The binder covers a surface of an Amycolatopsis ATP-binding protein made of several strands and their neighboring loops, where aromatic and aliphatic side chains lie among charged ones.

Target sequence: MQVNWGAADEPGWQVLDVSGAGLPGLAGARRWAEARLASLAERHRVDVLIVVGELLENAYVHAGGPDQLRIHHALDPCVITVAVADVGTGEPRPRVPGRTGGRGLLLVDQLAFAWGVSHHDDGKIVWARLACE

Starting binder, a nanobody: QVQLVESGGGLVQPGGSLRLSCAASGITSRFPIMGWYRQAPGKQRELVARSYNARIIHYADSVKGRFTISRDNDKSTVYLQMNSLKPEDTAVYYCNIFEFDVGSFTPKRSWGQGTQVTVSS

Computed backbone of the complex, before any changes:
Amino acid sequence: MQVNWGAADEPGWQVLDVSGAGLPGLAGARRWAEARLASLAERHRVDVLIVVGELLENAYVHAGGPDQLRIHHALDPCVITVAVADVGTGEPRPRVPGRTGGRGLLLVDQLAFAWGVSHHDDGKIVWARLACE
Amino acid sequence: QVQLVESGGGLVQPGGSLRLSCAASGITSRFPIMGWYRQAPGKQRELVARSYNARIIHYADSVKGRFTISRDNDKSTVYLQMNSLKPEDTAVYYCNIFEFDVGSFTPKRSWGQGTQVTVSS
């Protein structure tokens, strides 16, 4: 699957290939993300990691699983962008929380100041942006 | 090209209030970060308030409780309500907008021309 990342391929993005990783791969992706966020205050790091988890889980619920996880840290204004590419065409939506997969993007909507979906020929990128210090 | 026009500055006595407005045109992003900075004579420009969106707002410690940033997305306008003004608030106030697209890690920055606020007896 070829996903058009557009500007996400510019220098400064940290990229993890998560294609073919099942649920055990999510823990590795969380650890990878945590290492890239070490400079953030704990409260912001925790929020970003929650968003990472929700976007990865979204790719399993609404697509064939995630393809790539990308993180960018802008410094002024301080902004963390998280992006997950997948092959699905379903639209992510906030929904009533549940124990498994039922949280949807409700937490992303609460924690991020902006989030959205970019559609491409053979997949989509679901992204979120969080304020930081 | 984004253009920003500030208004609402002026001369006011200590304890008074002013409301600054910044009208924007040419914004192409859906999620602009909007803010106010100020620069007093001989000092560096400093952040006053930043609105990432309607819920996520940062204030400089020196203005917390006295200043309120707000925005009207339909009019592409950001406001700064300044209450309990002090002589130390005297500065040129600048509107600032940062825009992001998906995947961009470098914000596009736009500055207004500035509006003078003078707080004195």

Residues are numbered sequentially along each chain, not by an antibody scheme. All structures and binding outcomes here are computed, and none has been measured. Each mutant is made from the baseline, the best design so far, and compared with it.

## Mutant 1: F105Y

In silico, F105Y has an affinity on par with the baseline. Either ring at this CDR3 position rests against the target's W13, and the added hydroxyl finds no partner. The baseline keeps F105.

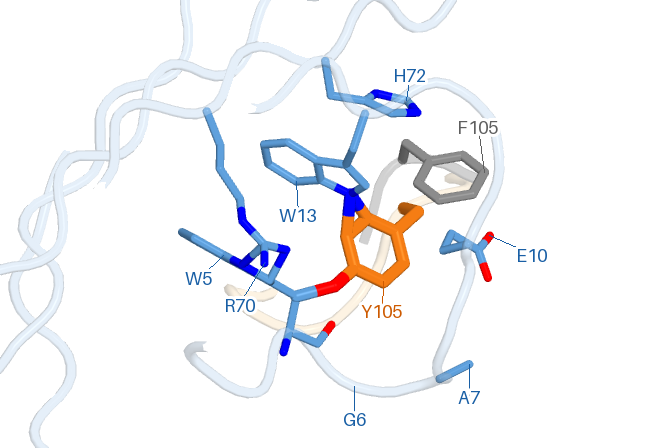
F105Y near the target's W13, with the old side chain gray, the new one orange and target residues blue. Dashes in these pictures mark polar contacts in a single prediction; the discussion ignores those that don't recur across predictions.

## Mutant 2: Y52M

Predicted binding of Y52M is far inferior to the baseline's. In CDR2, Y52 lies against the target's P77, F113 and A131 and hydrogen-bonds to the backbone of C78. Methionine is hydrophobic but has neither ring nor hydroxyl, and this mutant cannot be placed reliably on the target.

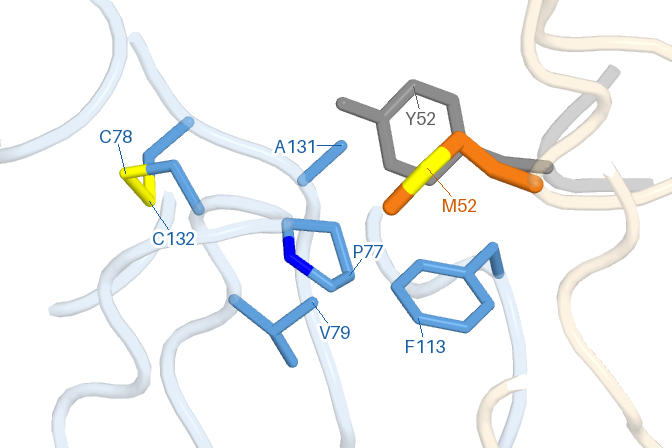
Y52M beside the target's P77, C78, F113 and A131.

## Mutant 3: Y52V

Y52V is modelled as a much worse binder than the baseline. Its position on the target is again uncertain. Valine is probably too short to span the surface tyrosine covers, and its side chain cannot hydrogen-bond.

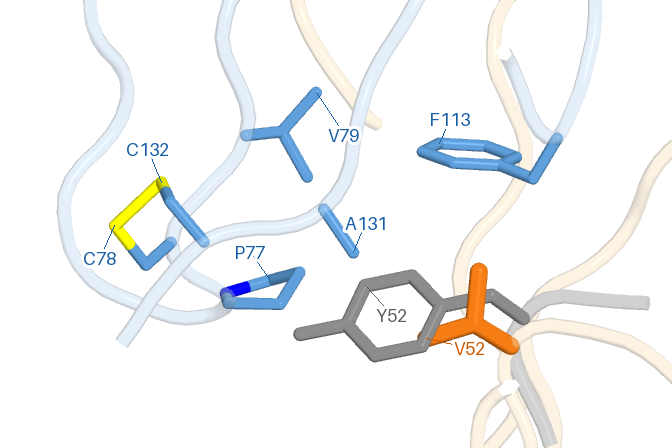
Y52V beside the target's P77, C78 and F113.

## Mutant 4: Y52N

The Y52N mutant is expected to be a far weaker binder than the baseline. No dependable complex emerges. Asparagine can hydrogen-bond, but polarity without tyrosine's reach and broad face appears insufficient.

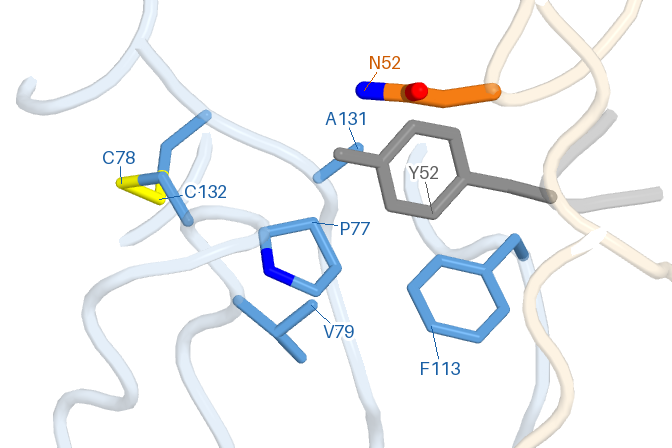
Y52N beside the target's C78, F113 and A131.

## Mutant 5: R50N, Y52R, S104L

After R50N, Y52R and S104L, the nanobody is predicted to bind far more loosely. The mutations remove R50's salt bridge to the target's D76, the Y52 ring, and a CDR3 serine that only grazes the target. The binding mode becomes uncertain. Losing Y52 could suffice, so the other two mutations cannot be judged.

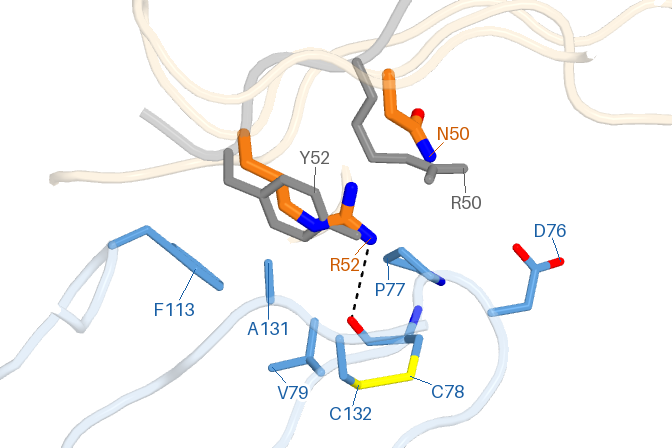
Y52R and R50N near the target's D76, P77 and F113.

## Mutant 6: R30S, I33V, G103D

With R30S, I33V and G103D, the modelled hold on the target is tighter. In CDR1, V33 meets the target's P77 as well as F113, which isoleucine already touched. Position 30 has no stable contact before or after, and D103 only brushes the target's N4 and H120.

The binder also shifts: its Y52 and F98 gain contact with the target's V79, F98 reaches A74, and F100 leaves V79. This reseating may explain the gain, but no single mutation can take credit. All three enter the baseline.

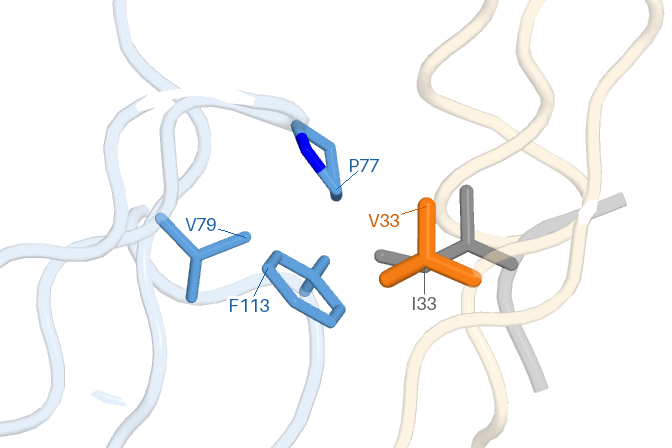
I33V beside the target's P77, V79 and F113.

## Mutant 7: R109Y

Computed affinity declines with R109Y. The CDR3 arginine hydrogen-bonds to the backbone of the target's D76, whereas tyrosine bonds to E10 instead. Between these acidic residues, a positive side chain probably fits better than a neutral one. R109 stays.

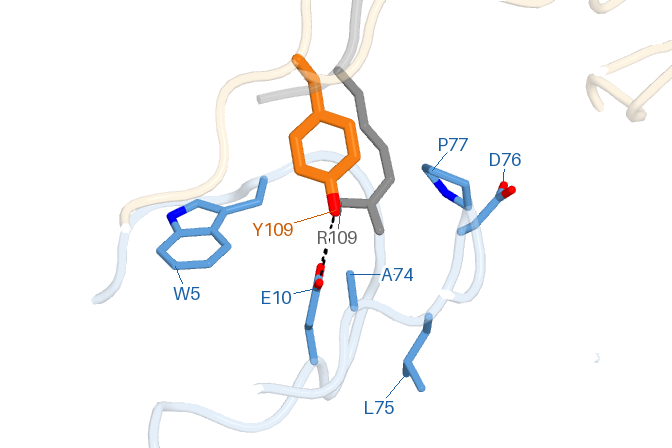
R109Y near the target's E10 and D76.

## Mutant 8: Y52I

Set against the baseline, Y52I shows greatly inferior predicted binding. The tyrosine it replaces now covers the target's V79 too, and without it no trustworthy placement is found. Like methionine and valine, isoleucine suggests that hydrophobicity alone is not enough here.

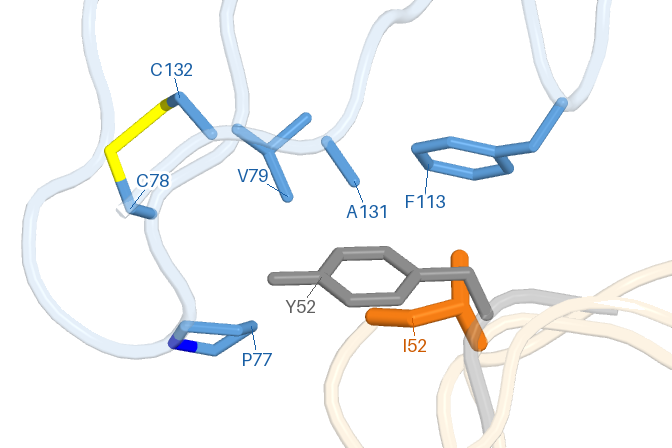
Y52I beside the target's P77, V79 and F113.

## Mutant 9: F100N

F100N is predicted to be a better binder than the baseline. This CDR3 phenylalanine lies against the target's W13, H72 and R129. Asparagine still touches W13, while hydrogen-bonding to W13 and H72 and, through its backbone, to R129. Tryptophan and histidine carry ring nitrogens, so a small amide plausibly suits them better than a nonpolar ring does.

Nearby, the binder's V102 gains contacts with the target's W13 and A83 and a backbone hydrogen bond to R70. The binder's Y52 loses touch with P77, and F105 gives up I125 and a backbone bond to W13. N100 joins the baseline.

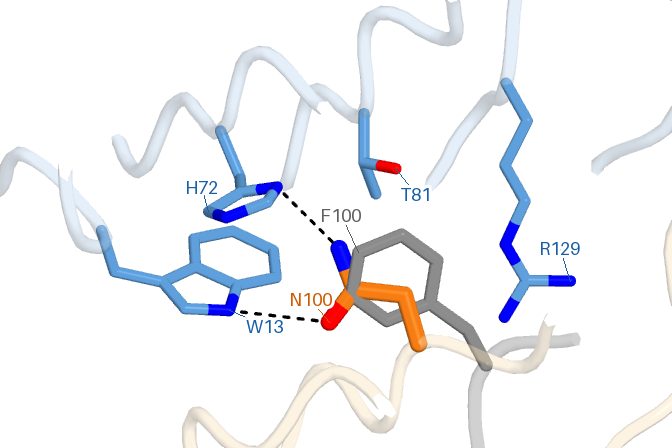
F100N among the target's W13, H72, T81 and R129.

## Mutant 10: R109E

The R109E mutant is a much weaker binder in the model. In the current baseline, R109 forms a salt bridge with the target's E10 as well as its bond to the D76 backbone. Glutamate loses both, probably because like charges repel. The binder shifts, its N100 parting from the target's W13 and its framework R45 from W5. R109 is retained.

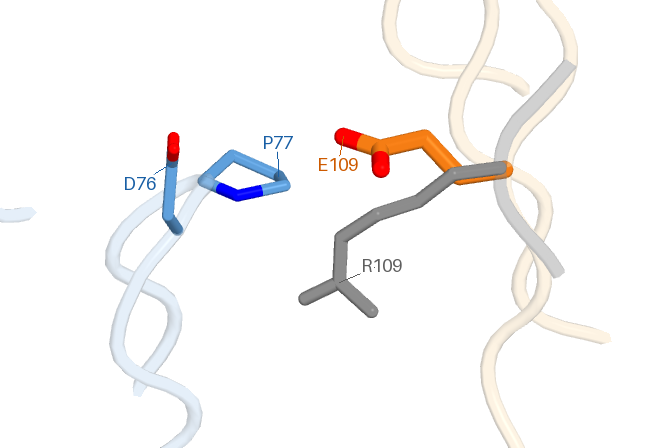
R109E near the target's D76 and P77, with the old binder laid onto the new pose.

## Mutant 11: F105L

After F105L, the nanobody is expected to bind more tightly. Phenylalanine touches the target's W13, V15 and R70, while leucine keeps only W13. The contacts do not explain the gain, but L105 is carried forward.

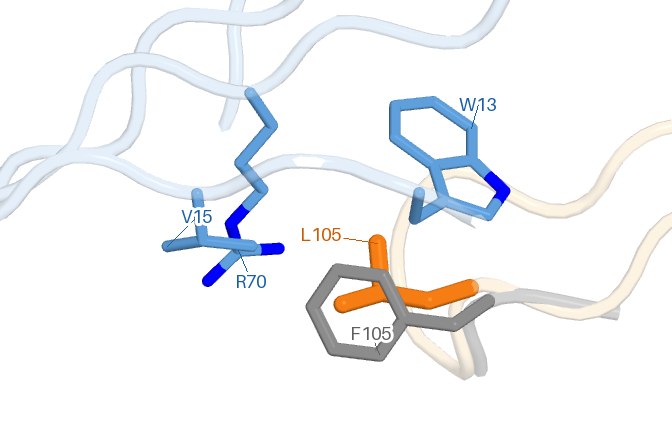
F105L beside the target's W13, V15 and R70.

## Mutant 12: F31D, R55D, L105F

Together, F31D, R55D and L105F loosen the predicted hold. In CDR1, F31 covers the target's A114 and W127, and aspartate keeps only A114. Position 55 in CDR2 goes from glancing contact to nothing stable, and F105 regains the target's V15 and R70. Elsewhere, the binder's N53 and V102 lose contact with F113 and I125, respectively.

Losing the ring against W127 may hurt, but this mutant also undoes the favorable F105L, so the cause is unresolved. The baseline stands.

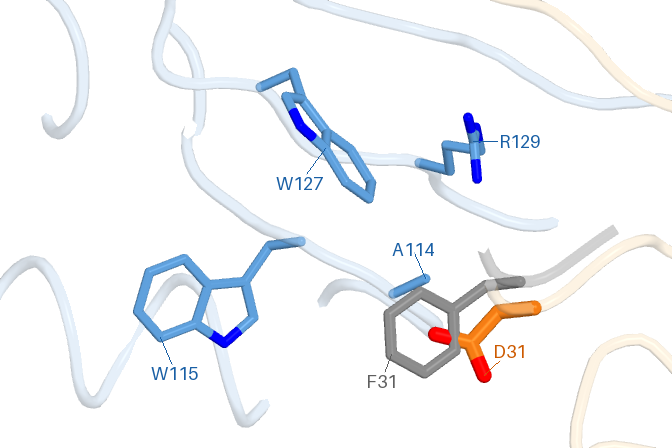
F31D near the target's A114 and W127.

## Mutant 13: N100L

In silico, affinity falls sharply with N100L. Leucine touches the target's W13, H72 and T81 and keeps the backbone bond to R129, but cannot make asparagine's side-chain hydrogen bonds. The binder's V102 also loses the contacts it gained with F100N. Since phenylalanine and leucine both trail asparagine, this site appears to reward hydrogen bonding over nonpolar bulk. N100 stays.

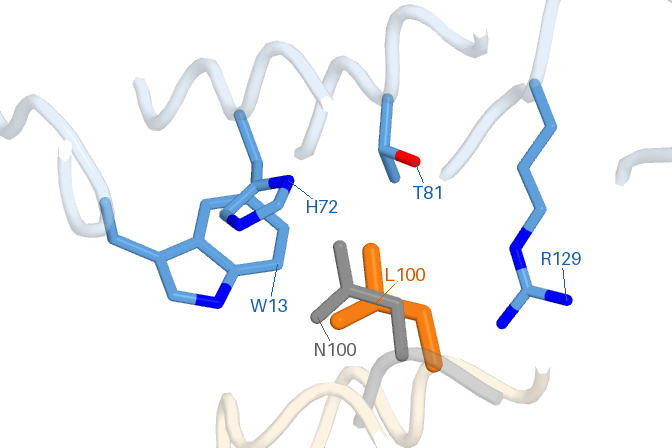
N100L among the target's W13, H72, T81 and R129.

## Mutant 14: D103G

Predicted binding of D103G is about the same as the baseline's. By now, D103 in CDR3 hydrogen-bonds to the target's S118 and H120 and rests against I125, while glycine only skims R70 and I125. The bonds apparently add little net benefit, perhaps because water satisfies these groups equally well. D103 remains.

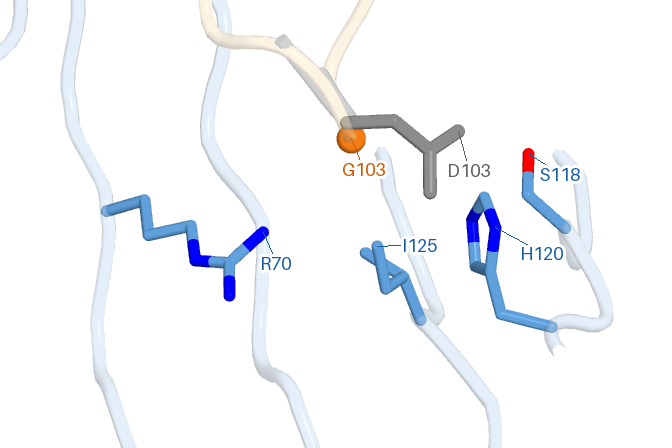
D103G near the target's S118, H120 and I125.

## Mutant 15: L105W

L105W is modelled as about as good a binder as the baseline. Tryptophan extends beyond the target's W13 to R70, A83 and I125 and adds a backbone hydrogen bond to W13. Meanwhile the binder's V102 loses R70 and A83, so the ring may simply take over a neighbor's contacts. L105 is kept.

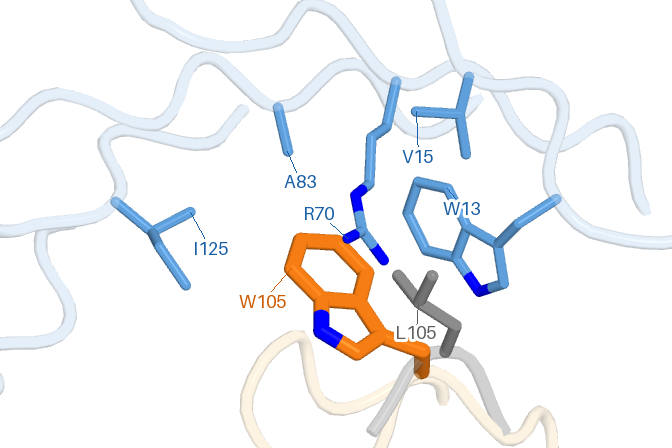
L105W among the target's W13, R70, A83 and I125.

## Mutant 16: R55Y, F98Y, P107Q

The mutant with R55Y, F98Y and P107Q differs little from the baseline in computed binding. Y55 makes no lasting contact. In CDR3, Y98 covers the target's A74, P77 and V79 as phenylalanine does, and Q107 keeps proline's contact with H72 while hydrogen-bonding to W13. The binder's N100 trades its bonds to W13 and H72 for bonds to T81 and R129. The exchanges seem to balance, and none of these mutations is adopted.

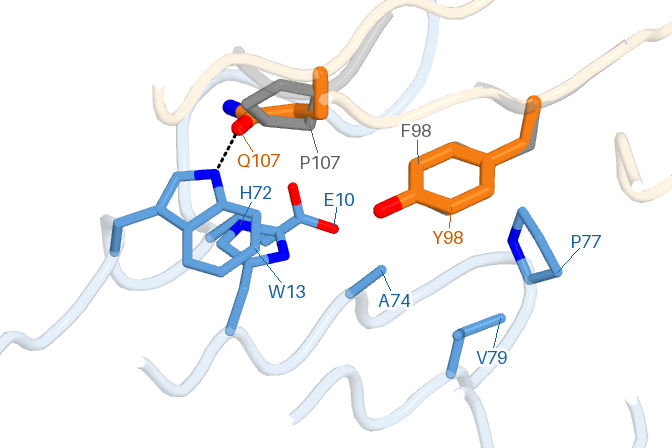
F98Y and P107Q near the target's W13, H72, A74, P77 and V79.

## Mutant 17: F31W, Y52N, R109M

After F31W, Y52N and R109M, the nanobody is predicted to bind much more loosely. The mutations enlarge the ring facing the target's W127, remove the tyrosine against F113 and neutralize the partner of E10. No reliable complex results. Y52N alone was already very damaging, so little can be learned about the other two, and the baseline is unchanged.

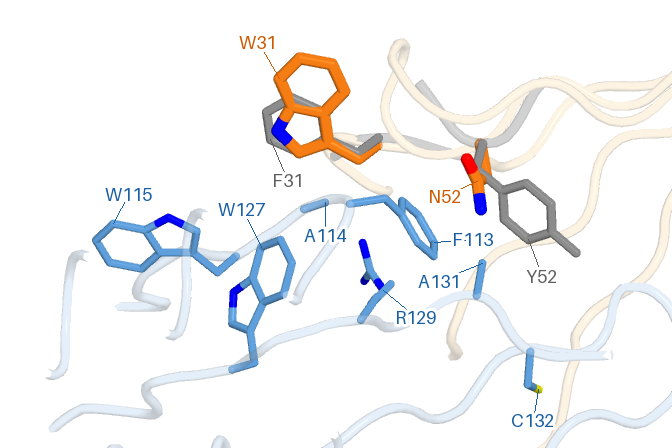
Y52N and F31W near the target's F113, A114 and W127, with the mutant laid onto the earlier design's pose.

## What this target wants from a binder

The best design is mutant 11, carrying R30S, I33V, F100N, G103D and F105L. Its interface is modelled with confidence, and its predicted binding is far better than the starting nanobody's.

Final sequence: QVQLVESGGGLVQPGGSLRLSCAASGITSSFPVMGWYRQAPGKQRELVARSYNARIIHYADSVKGRFTISRDNDKSTVYLQMNSLKPEDTAVYYCNIFENDVDSLTPKRSWGQGTQVTVSS

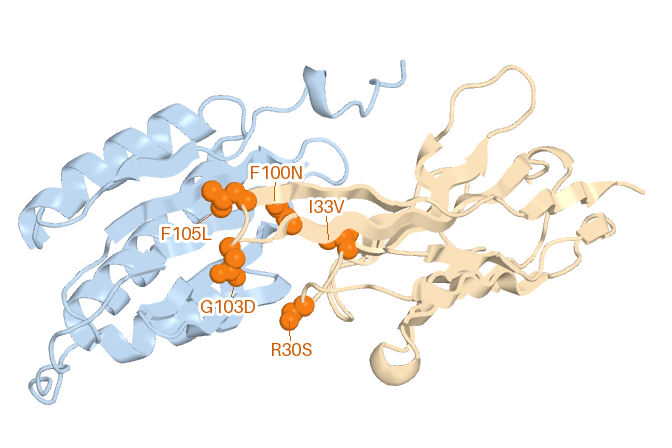
The final complex, with the target pale blue, the binder pale orange and side chains that differ from the start as orange spheres.

The predictions favor tyrosine at binder position 52, covering the target's V79, F113 and A131 and bonding to the C78 backbone. They also favor arginine at 109, between the target's E10 and D76, and a small hydrogen-bonding side chain, asparagine, at 100 beside W13 and H72.

Around these, the binder's V33 and F98 cover the target's P77, F31 and V102 meet W127, and R50 pairs with D76, though none was tested alone. Position 105 accepts leucine or tryptophan against W13, and 103 accepts aspartate or glycine.

The predictions argue against replacing Y52 with an aliphatic or small polar residue, removing or reversing the charge at 109, and placing a nonpolar side chain at 100. Extra contacts alone are no assurance of tighter predicted binding.